A tryptophan sits on a loop just ahead of the catalytic cysteines of this target, a thioredoxin from the Patescibacteria group, and offers a broad aromatic face to a partner. The binder is a helical miniprotein of 87 residues. Every structure and every shift in binding described here comes from computation, not from measurement.

Target sequence: MSLAVTSSNFSQEVLEFSGYVLVDFWANWCGPCQMLTPVIEEIEKENKVKVVKVDIDKDSQLAQKYNVNSIPTVLIFKNGQLQKNIIGFHSKQEYLSSISST

Starting binder: PSEEEERQKELARKLLEAMRRVAEEEGNEKLLELVRKLEEMGEMTLEELINANAPPLTPKKREEAKKNKEVQDLMAEAFRRMMAEQQ

Backbone model:
Amino acid sequence: MSLAVTSSNFSQEVLEFSGYVLVDFWANWCGPCQMLTPVIEEIEKENKVKVVKVDIDKDSQLAQKYNVNSIPTVLIFKNGQLQKNIIGFHSKQEYLSSISST
Amino acid sequence: PSEEEERQKELARKLLEAMRRVAEEEGNEKLLELVRKLEEMGEMTLEELINANAPPLTPKKREEAKKNKEVQDLMAEAFRRMMAEQQ
């Protein structure tokens, strides 16, 4: 089960983390977000990337800060630096290529 | 490229079939209408099909999506069934 993150712990869990962090912006009423879950779980299992989830209904501040205008949206951070903004549902390989190339 | 695109279209068609089956099992007319609309859009890749249903975050569209949560949940269930069949 991926770690739930809000604006209160985002710095600790994402910005201060050494390595890759995949930040999944989602909501429970979003079917495509639910479809993305098993894809992200496979990535977490295979590549040892830290996965965190931001529920936009519980905390809208992060979505506003990072200009997330649709869900699902995945942000890839490396050593606290935003590397990529991936909008929409994509294949596992799309996310993996962003981690290995960034 | 056209071979990979055709494979993705096949997966999209399987997802639509699963959505129709789930909608019929649940008696969910809104999901059946969504399936008909998606079929009318022509053949799509799996990513295009799924992303056609990605909700924008404007306040009005968010509230509409929240009211359609049952349909969204059933679509996600259909996707899980299709993924299980592809093992």

At the start, the binder's helix 4 lies along the target's Trp29, Gly31 and Gln34, helix 3 meets the target's Pro32, Met35 and Phe89, and the loop between these helices runs beside target residues 68 to 71. All substitutions are in the binder. Each variant is made from the working design, the best so far, and compared with it.

Q: Classify the predicted effect of Glu47 to Ile with Gln72 to His: is binding increased, decreased or unchanged?

A: Increased, and this becomes the working design. On helix 3, Glu47 touches the target's His90 and hydrogen-bonds to its Ser91 backbone; Ile47 instead lies against target Phe89, a natural partner for a hydrophobic side chain. On helix 4, His72 keeps the glutamine's contacts with target Trp29 and Gly31, including the hydrogen bond to the Gly31 backbone, and adds Cys30. Binder Asn53 also reaches target Pro32, and binder Pro55 gains a backbone hydrogen bond with target Ile71. Either substitution could be responsible.

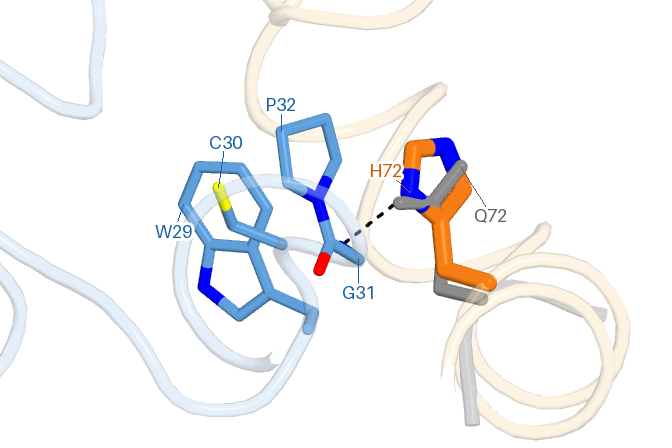
Gln72 to His beside target Trp29, Cys30, Gly31 and Pro32, with the old side chain gray, the new one orange and target residues blue. In every panel, a dashed line is a polar contact in that particular model; the description keeps to bonds found in a majority of the models.

Q: If the working design acquires Ile50 to Arg and Pro56 to Val, which way is binding expected to move?

A: Sharply downward, and the variant cannot be placed reliably on the target. Ile50, on helix 3, nestles among the target's Pro32, Met35 and Phe89, a greasy patch that probably suits a charged arginine poorly. Pro56 only grazes target Asn69 and Ser70, but its ring may shape the binder's loop.

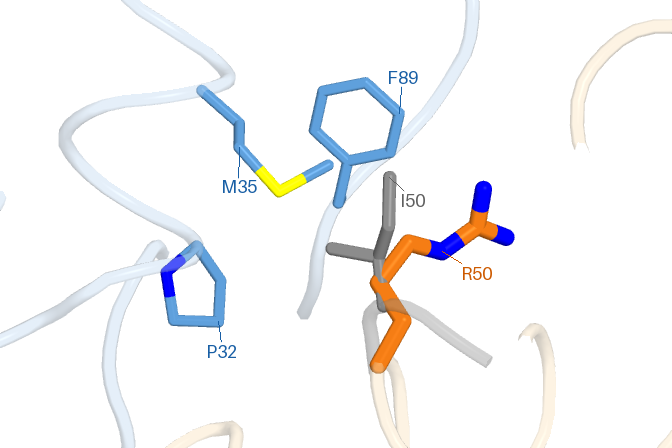
Ile50 to Arg, with target Pro32, Met35 and Phe89.

Q: Is the variant with Leu57 to Phe and Phe79 to Asp predicted to bind more tightly than the working design?

A: No, far less tightly, with no dependable bound arrangement. In the loop, Leu57 fits along target residues Val68 to Ile71 and shares a backbone hydrogen bond with Asn69; a phenyl ring may be too bulky there. On helix 4, Phe79 rests against target Met35, where aspartate would put a charge beside a nonpolar side chain.

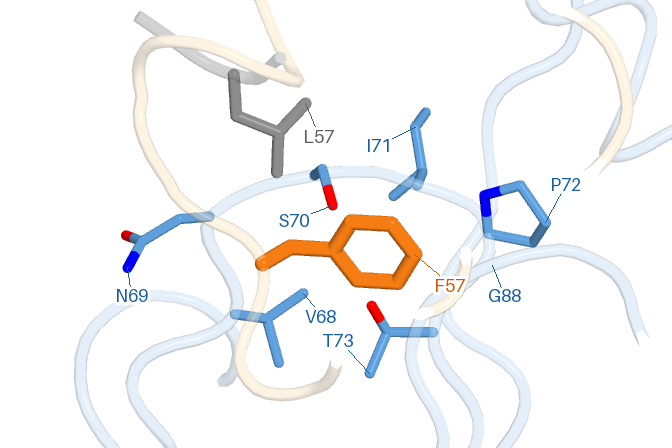
Leu57 to Phe, with the variant laid onto the earlier design's pose near target Val68 to Thr73 and Gly88.

Q: How would you classify the predicted effect on binding of Asn51 to Val with Phe79 to Tyr?

A: Greatly decreased, and the binder's position becomes uncertain. Asn51, on helix 3, touches target Gly88 and Phe89 and hydrogen-bonds to the Phe89 backbone, which a valine side chain cannot do. Tyr79 adds a hydroxyl to the ring that meets target Met35. The missing hydrogen bond is a plausible cause, but it is not tested alone.

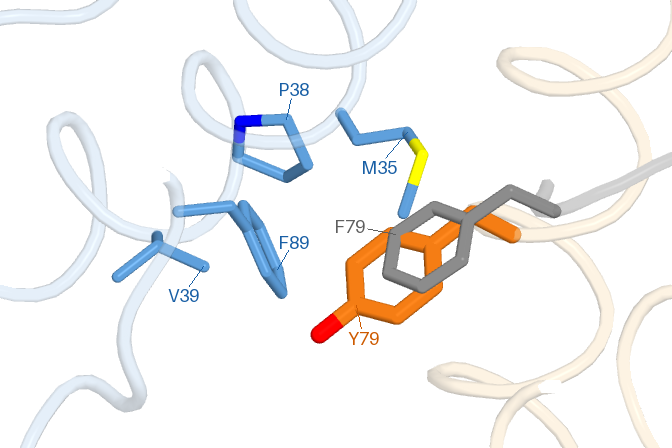
Phe79 to Tyr, with target Met35, Pro38, Val39 and Phe89.

Q: Suppose the working design takes on Ile50 to Met and Ala65 to Lys. Where does predicted binding go?

A: Far down, leaving no trustworthy model of the complex. Methionine is hydrophobic but lacks the branched shape that Ile50 presents to target Pro32, Met35 and Phe89. Ala65, on helix 4, sits against target Trp29, where a long lysine may not find room.

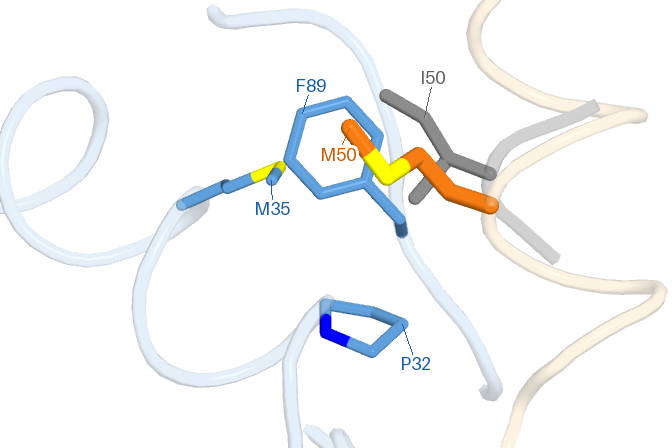
Ile50 to Met, with target Pro32, Met35 and Phe89.

Q: Do Ile47 to Thr and His72 to Leu give tighter predicted binding than the working design?

A: No, much weaker. Thr47 only brushes target Phe89, His90 and Ser91, where isoleucine sits firmly against Phe89. Leu72 cannot hydrogen-bond to the target's Gly31 backbone and hardly reaches Gly31 or Trp29. Binder Pro55 loses its backbone bond with target Ile71, and binder Asn53 leaves Pro32. New contacts, from binder Leu57 to target Trp29 and binder Met75 to target Met35, apparently do not compensate.

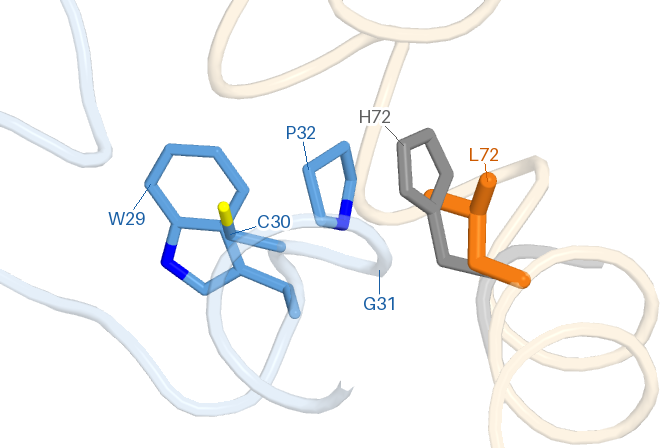
His72 to Leu, with target Trp29, Cys30, Gly31 and Pro32.

Q: With Lys69 to Glu and His72 to Gln, is predicted binding increased, decreased or unchanged?

A: Decreased, by a wide margin, and no clear binding mode emerges. The binder's Lys69, on helix 4, lies against target Asn28 and Trp29; glutamate shortens that side chain and reverses its charge. Gln72 hydrogen-bonds to target Gly31 in the starting design, so suspicion leans toward Glu69, though both may contribute.

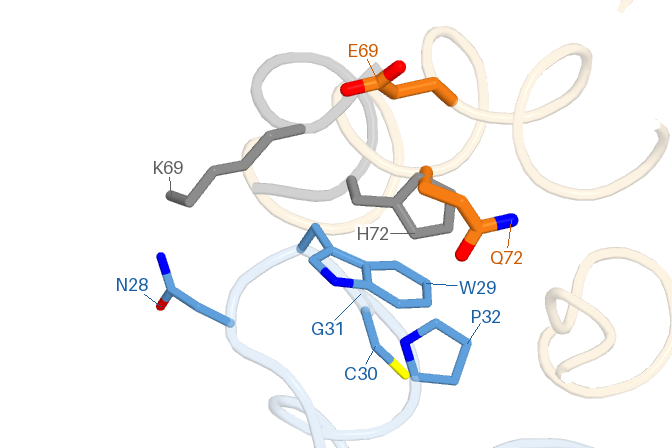
His72 to Gln and Lys69 to Glu, with target Asn28 to Pro32.

Q: Imagine the working design with Glu6 to Arg and Leu15 to Phe. Which direction is binding expected to take?

A: Upward, and both substitutions are carried forward. Both lie on helix 1, where neither original residue has a lasting contact with the target. Arg6 has none either, but the larger Phe15 reaches target Met35, and binder Met75 now meets it too. Aromatic rings pair well with methionine, so better enclosure of Met35 is a reasonable inference, although Arg6 may play a part.

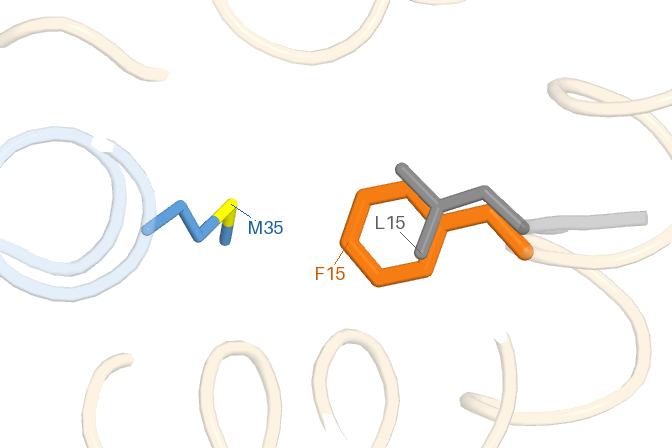
Leu15 to Phe, with target Met35.

Q: Should the variant with Asn53 to Gln and Pro56 to Asn hold the target more tightly, by prediction?

A: No, less tightly. Gln53, on helix 3, still touches target Pro32, and Asn56 skims target Asn69 and Ser70 as proline does. The differences lie elsewhere: binder Leu57 loses target Val68, and binder Arg62 loses its contact and hydrogen bond with target Ile56, while binder Phe79 gains Phe89. A more flexible loop could account for this.

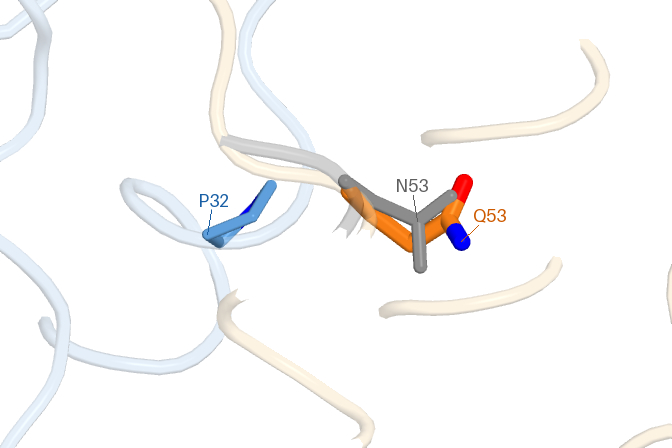
Asn53 to Gln, with target Pro32.

Q: Classify the computed change in binding for Lys9 to Arg with Pro56 to Asn.

A: Decreased. Position 9, on helix 1, stays positive and makes no steady contact with the target. Asn56 remains at the fringe of target Asn69 and Ser70, and binder Asn53 slips off target Pro32. The recurring loss of proline looks the likelier cause.

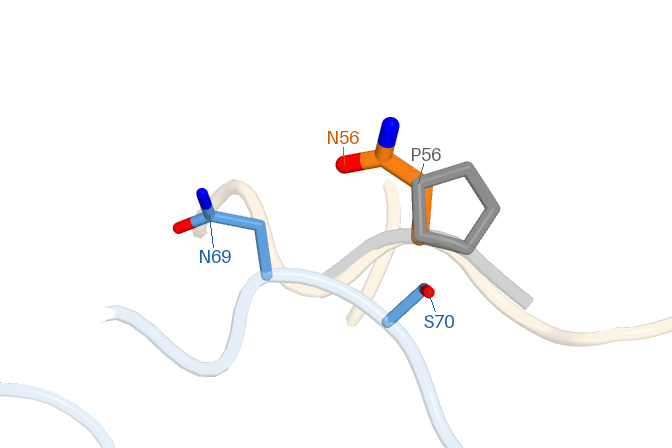
Pro56 to Asn, with target Asn69 and Ser70.

Q: Were the working design to acquire Pro55 to Gln and His72 to Asn, how would predicted binding move?

A: Steeply downward. In the loop, Gln55 keeps the proline's contacts with target Trp29, Cys30 and Ile71, including the backbone hydrogen bond, but lacks its rigidity. The shorter Asn72 gives up the histidine's contact and hydrogen bond with target Gly31 and bonds to the Trp29 backbone instead. That may be a poor exchange, though the two effects cannot be separated.

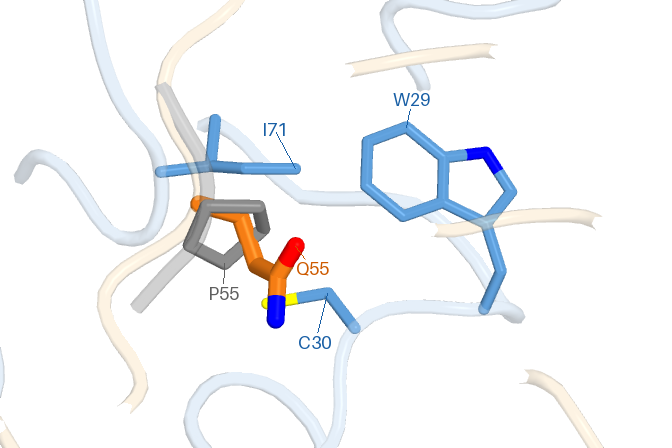
Pro55 to Gln, with target Trp29, Cys30 and Ile71.

Q: Is binding predicted to be tighter with Ala12 to Gly and Lys61 to Leu?

A: No, about as tight, and the working design stays. Neither position 12 on helix 1 nor position 61 on helix 4 engages the target steadily, before or after. Binder Asn53, Arg62 and Met75 lose their respective contacts with target Pro32, Ile56 and Met35, which suggests these contacts are not decisive.

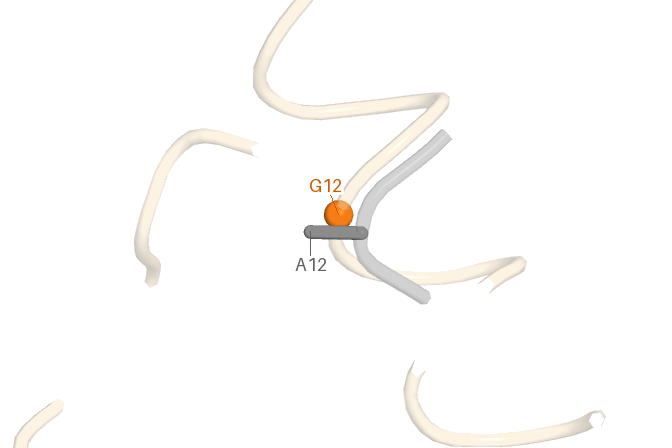
Ala12 to Gly, with no target residue close enough to be drawn.

Q: Do His72 to Gln and Met75 to Ala leave predicted binding increased, decreased or unchanged?

A: Strongly decreased. Gln72 touches target Gly31 without the histidine's hydrogen bond, and the small Ala75, on helix 4, scarcely reaches target Met35. The whole binder shifts: its Ile50 leaves target Pro32, and its Asn51 loses contact with Gly88 and Phe89. Binder Ile47, Ala54 and Pro56 pick up target Ser91, Pro32 and Ile87 respectively, but this seems a poorer seat.

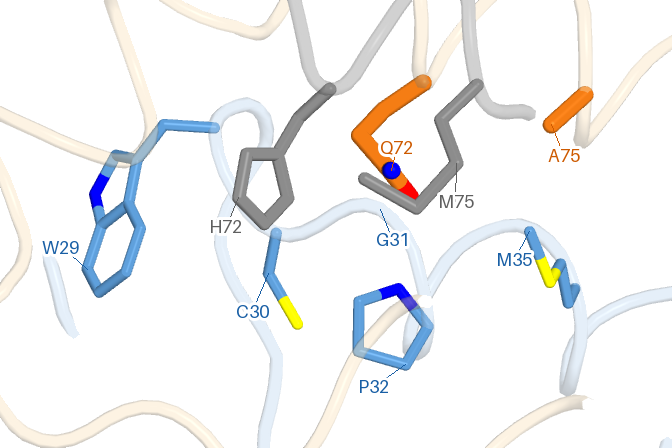
His72 to Gln and Met75 to Ala, with target Trp29 to Pro32 and Met35.

Q: If Glu3 to Pro and Pro56 to Asn enter the working design, which way is binding expected to go?

A: Downward. Position 3, early in helix 1, has no regular contact with the target as either residue, and Asn56 again only skirts target Asn69 and Ser70. Binder Asn53 and Arg62 lose target Pro32 and Ile56, but so they do in the Gly12 and Leu61 variant, at no evident cost. The contacts do not explain this drop.

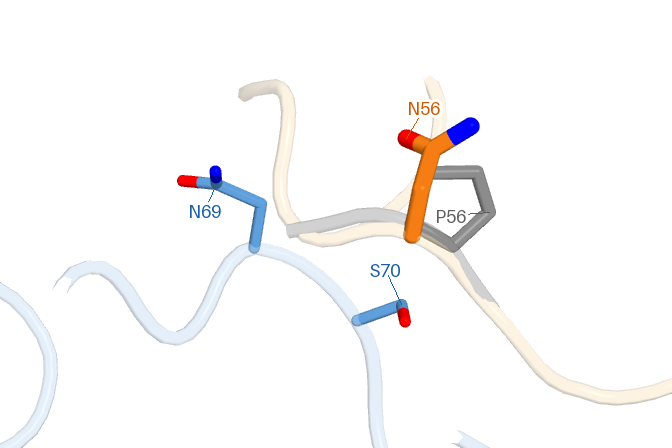
Pro56 to Asn, shown beside target Asn69 and Ser70.

Q: Does the variant with Glu10 to Arg and Pro56 to Asn bind more tightly in the model?

A: No, less tightly. Position 10, on helix 1, holds no steady target contact with either charge. Asn56 stays marginal, and the same contacts with target Pro32 and Ile56 disappear. Every variant carrying Asn56 falls behind, whatever its partner substitution, suggesting that proline matters by stiffening the loop.

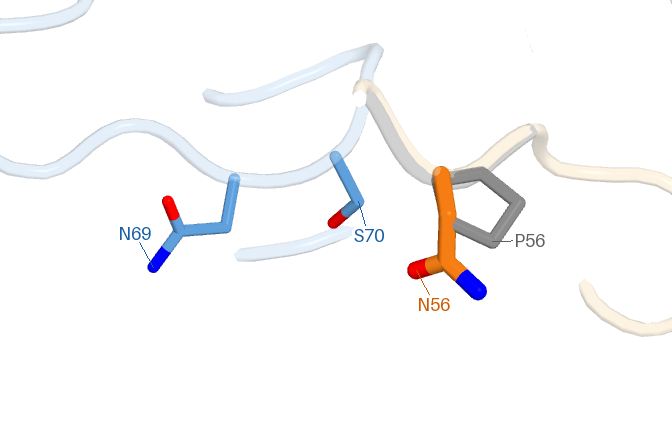
Pro56 to Asn, next to target Asn69 and Ser70.

Q: Classify the predicted effect on binding of Ile50 to Trp with Lys66 to Gly.

A: Greatly decreased, with no credible placement on the target. Tryptophan may overfill the space that Ile50 occupies among target Pro32, Met35 and Phe89. Gly66 removes the lysine's contact with target Trp29 and its salt bridge to target Asp57, and may loosen helix 4. Either substitution could be to blame.

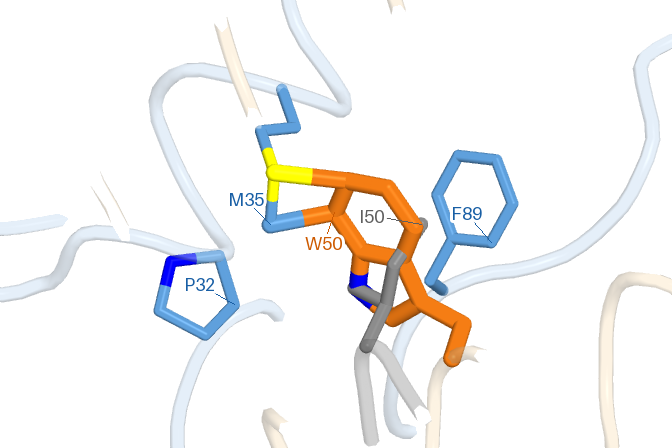
Ile50 to Trp, with target Pro32, Met35 and Phe89.

The best design overall carries Glu6 to Arg, Leu15 to Phe, Glu47 to Ile and Gln72 to His. It is predicted to bind far better than the starting design, and its interface is modelled with confidence.

Final binder: PSEEERRQKELARKFLEAMRRVAEEEGNEKLLELVRKLEEMGEMTLIELINANAPPLTPKKREEAKKNKEVHDLMAEAFRRMMAEQQ

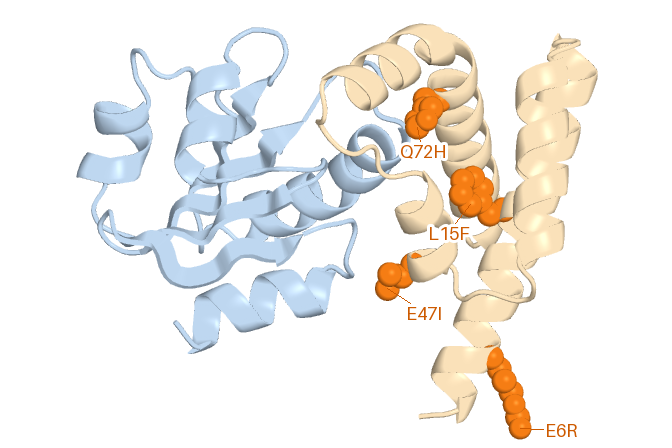
The whole final complex, with the target pale blue, the binder pale orange and side chains that differ from the start as orange spheres.

So what does this target want? Because the substitutions come in pairs, preferences at single positions are inferences. The predictions favor hydrophobic cover for the target's Pro32, Met35 and Phe89, supplied by binder Ile50 and Ile47, with Phe15, Met75 and Phe79 gathered around Met35. They favor polar side chains that reach the target's backbone: His72 to Gly31 and Asn51 to Phe89. Around the target's Trp29 they favor a small Ala65 and the long, positive Arg62, Lys66 and Lys69, with Arg62 and Lys66 also pairing with target Asp57. In the binder's loop they favor Pro55, Pro56 and Leu57, with backbone hydrogen bonds from positions 55 and 57 to target Ile71 and Asn69.

The predictions argue against charge in the hydrophobic patch, a different size or shape at binder position 50, added bulk at 57 or 65, and an acid at 69. They also discourage replacing His72, Asn51 or the loop prolines, even Pro56, which has so little contact with the target.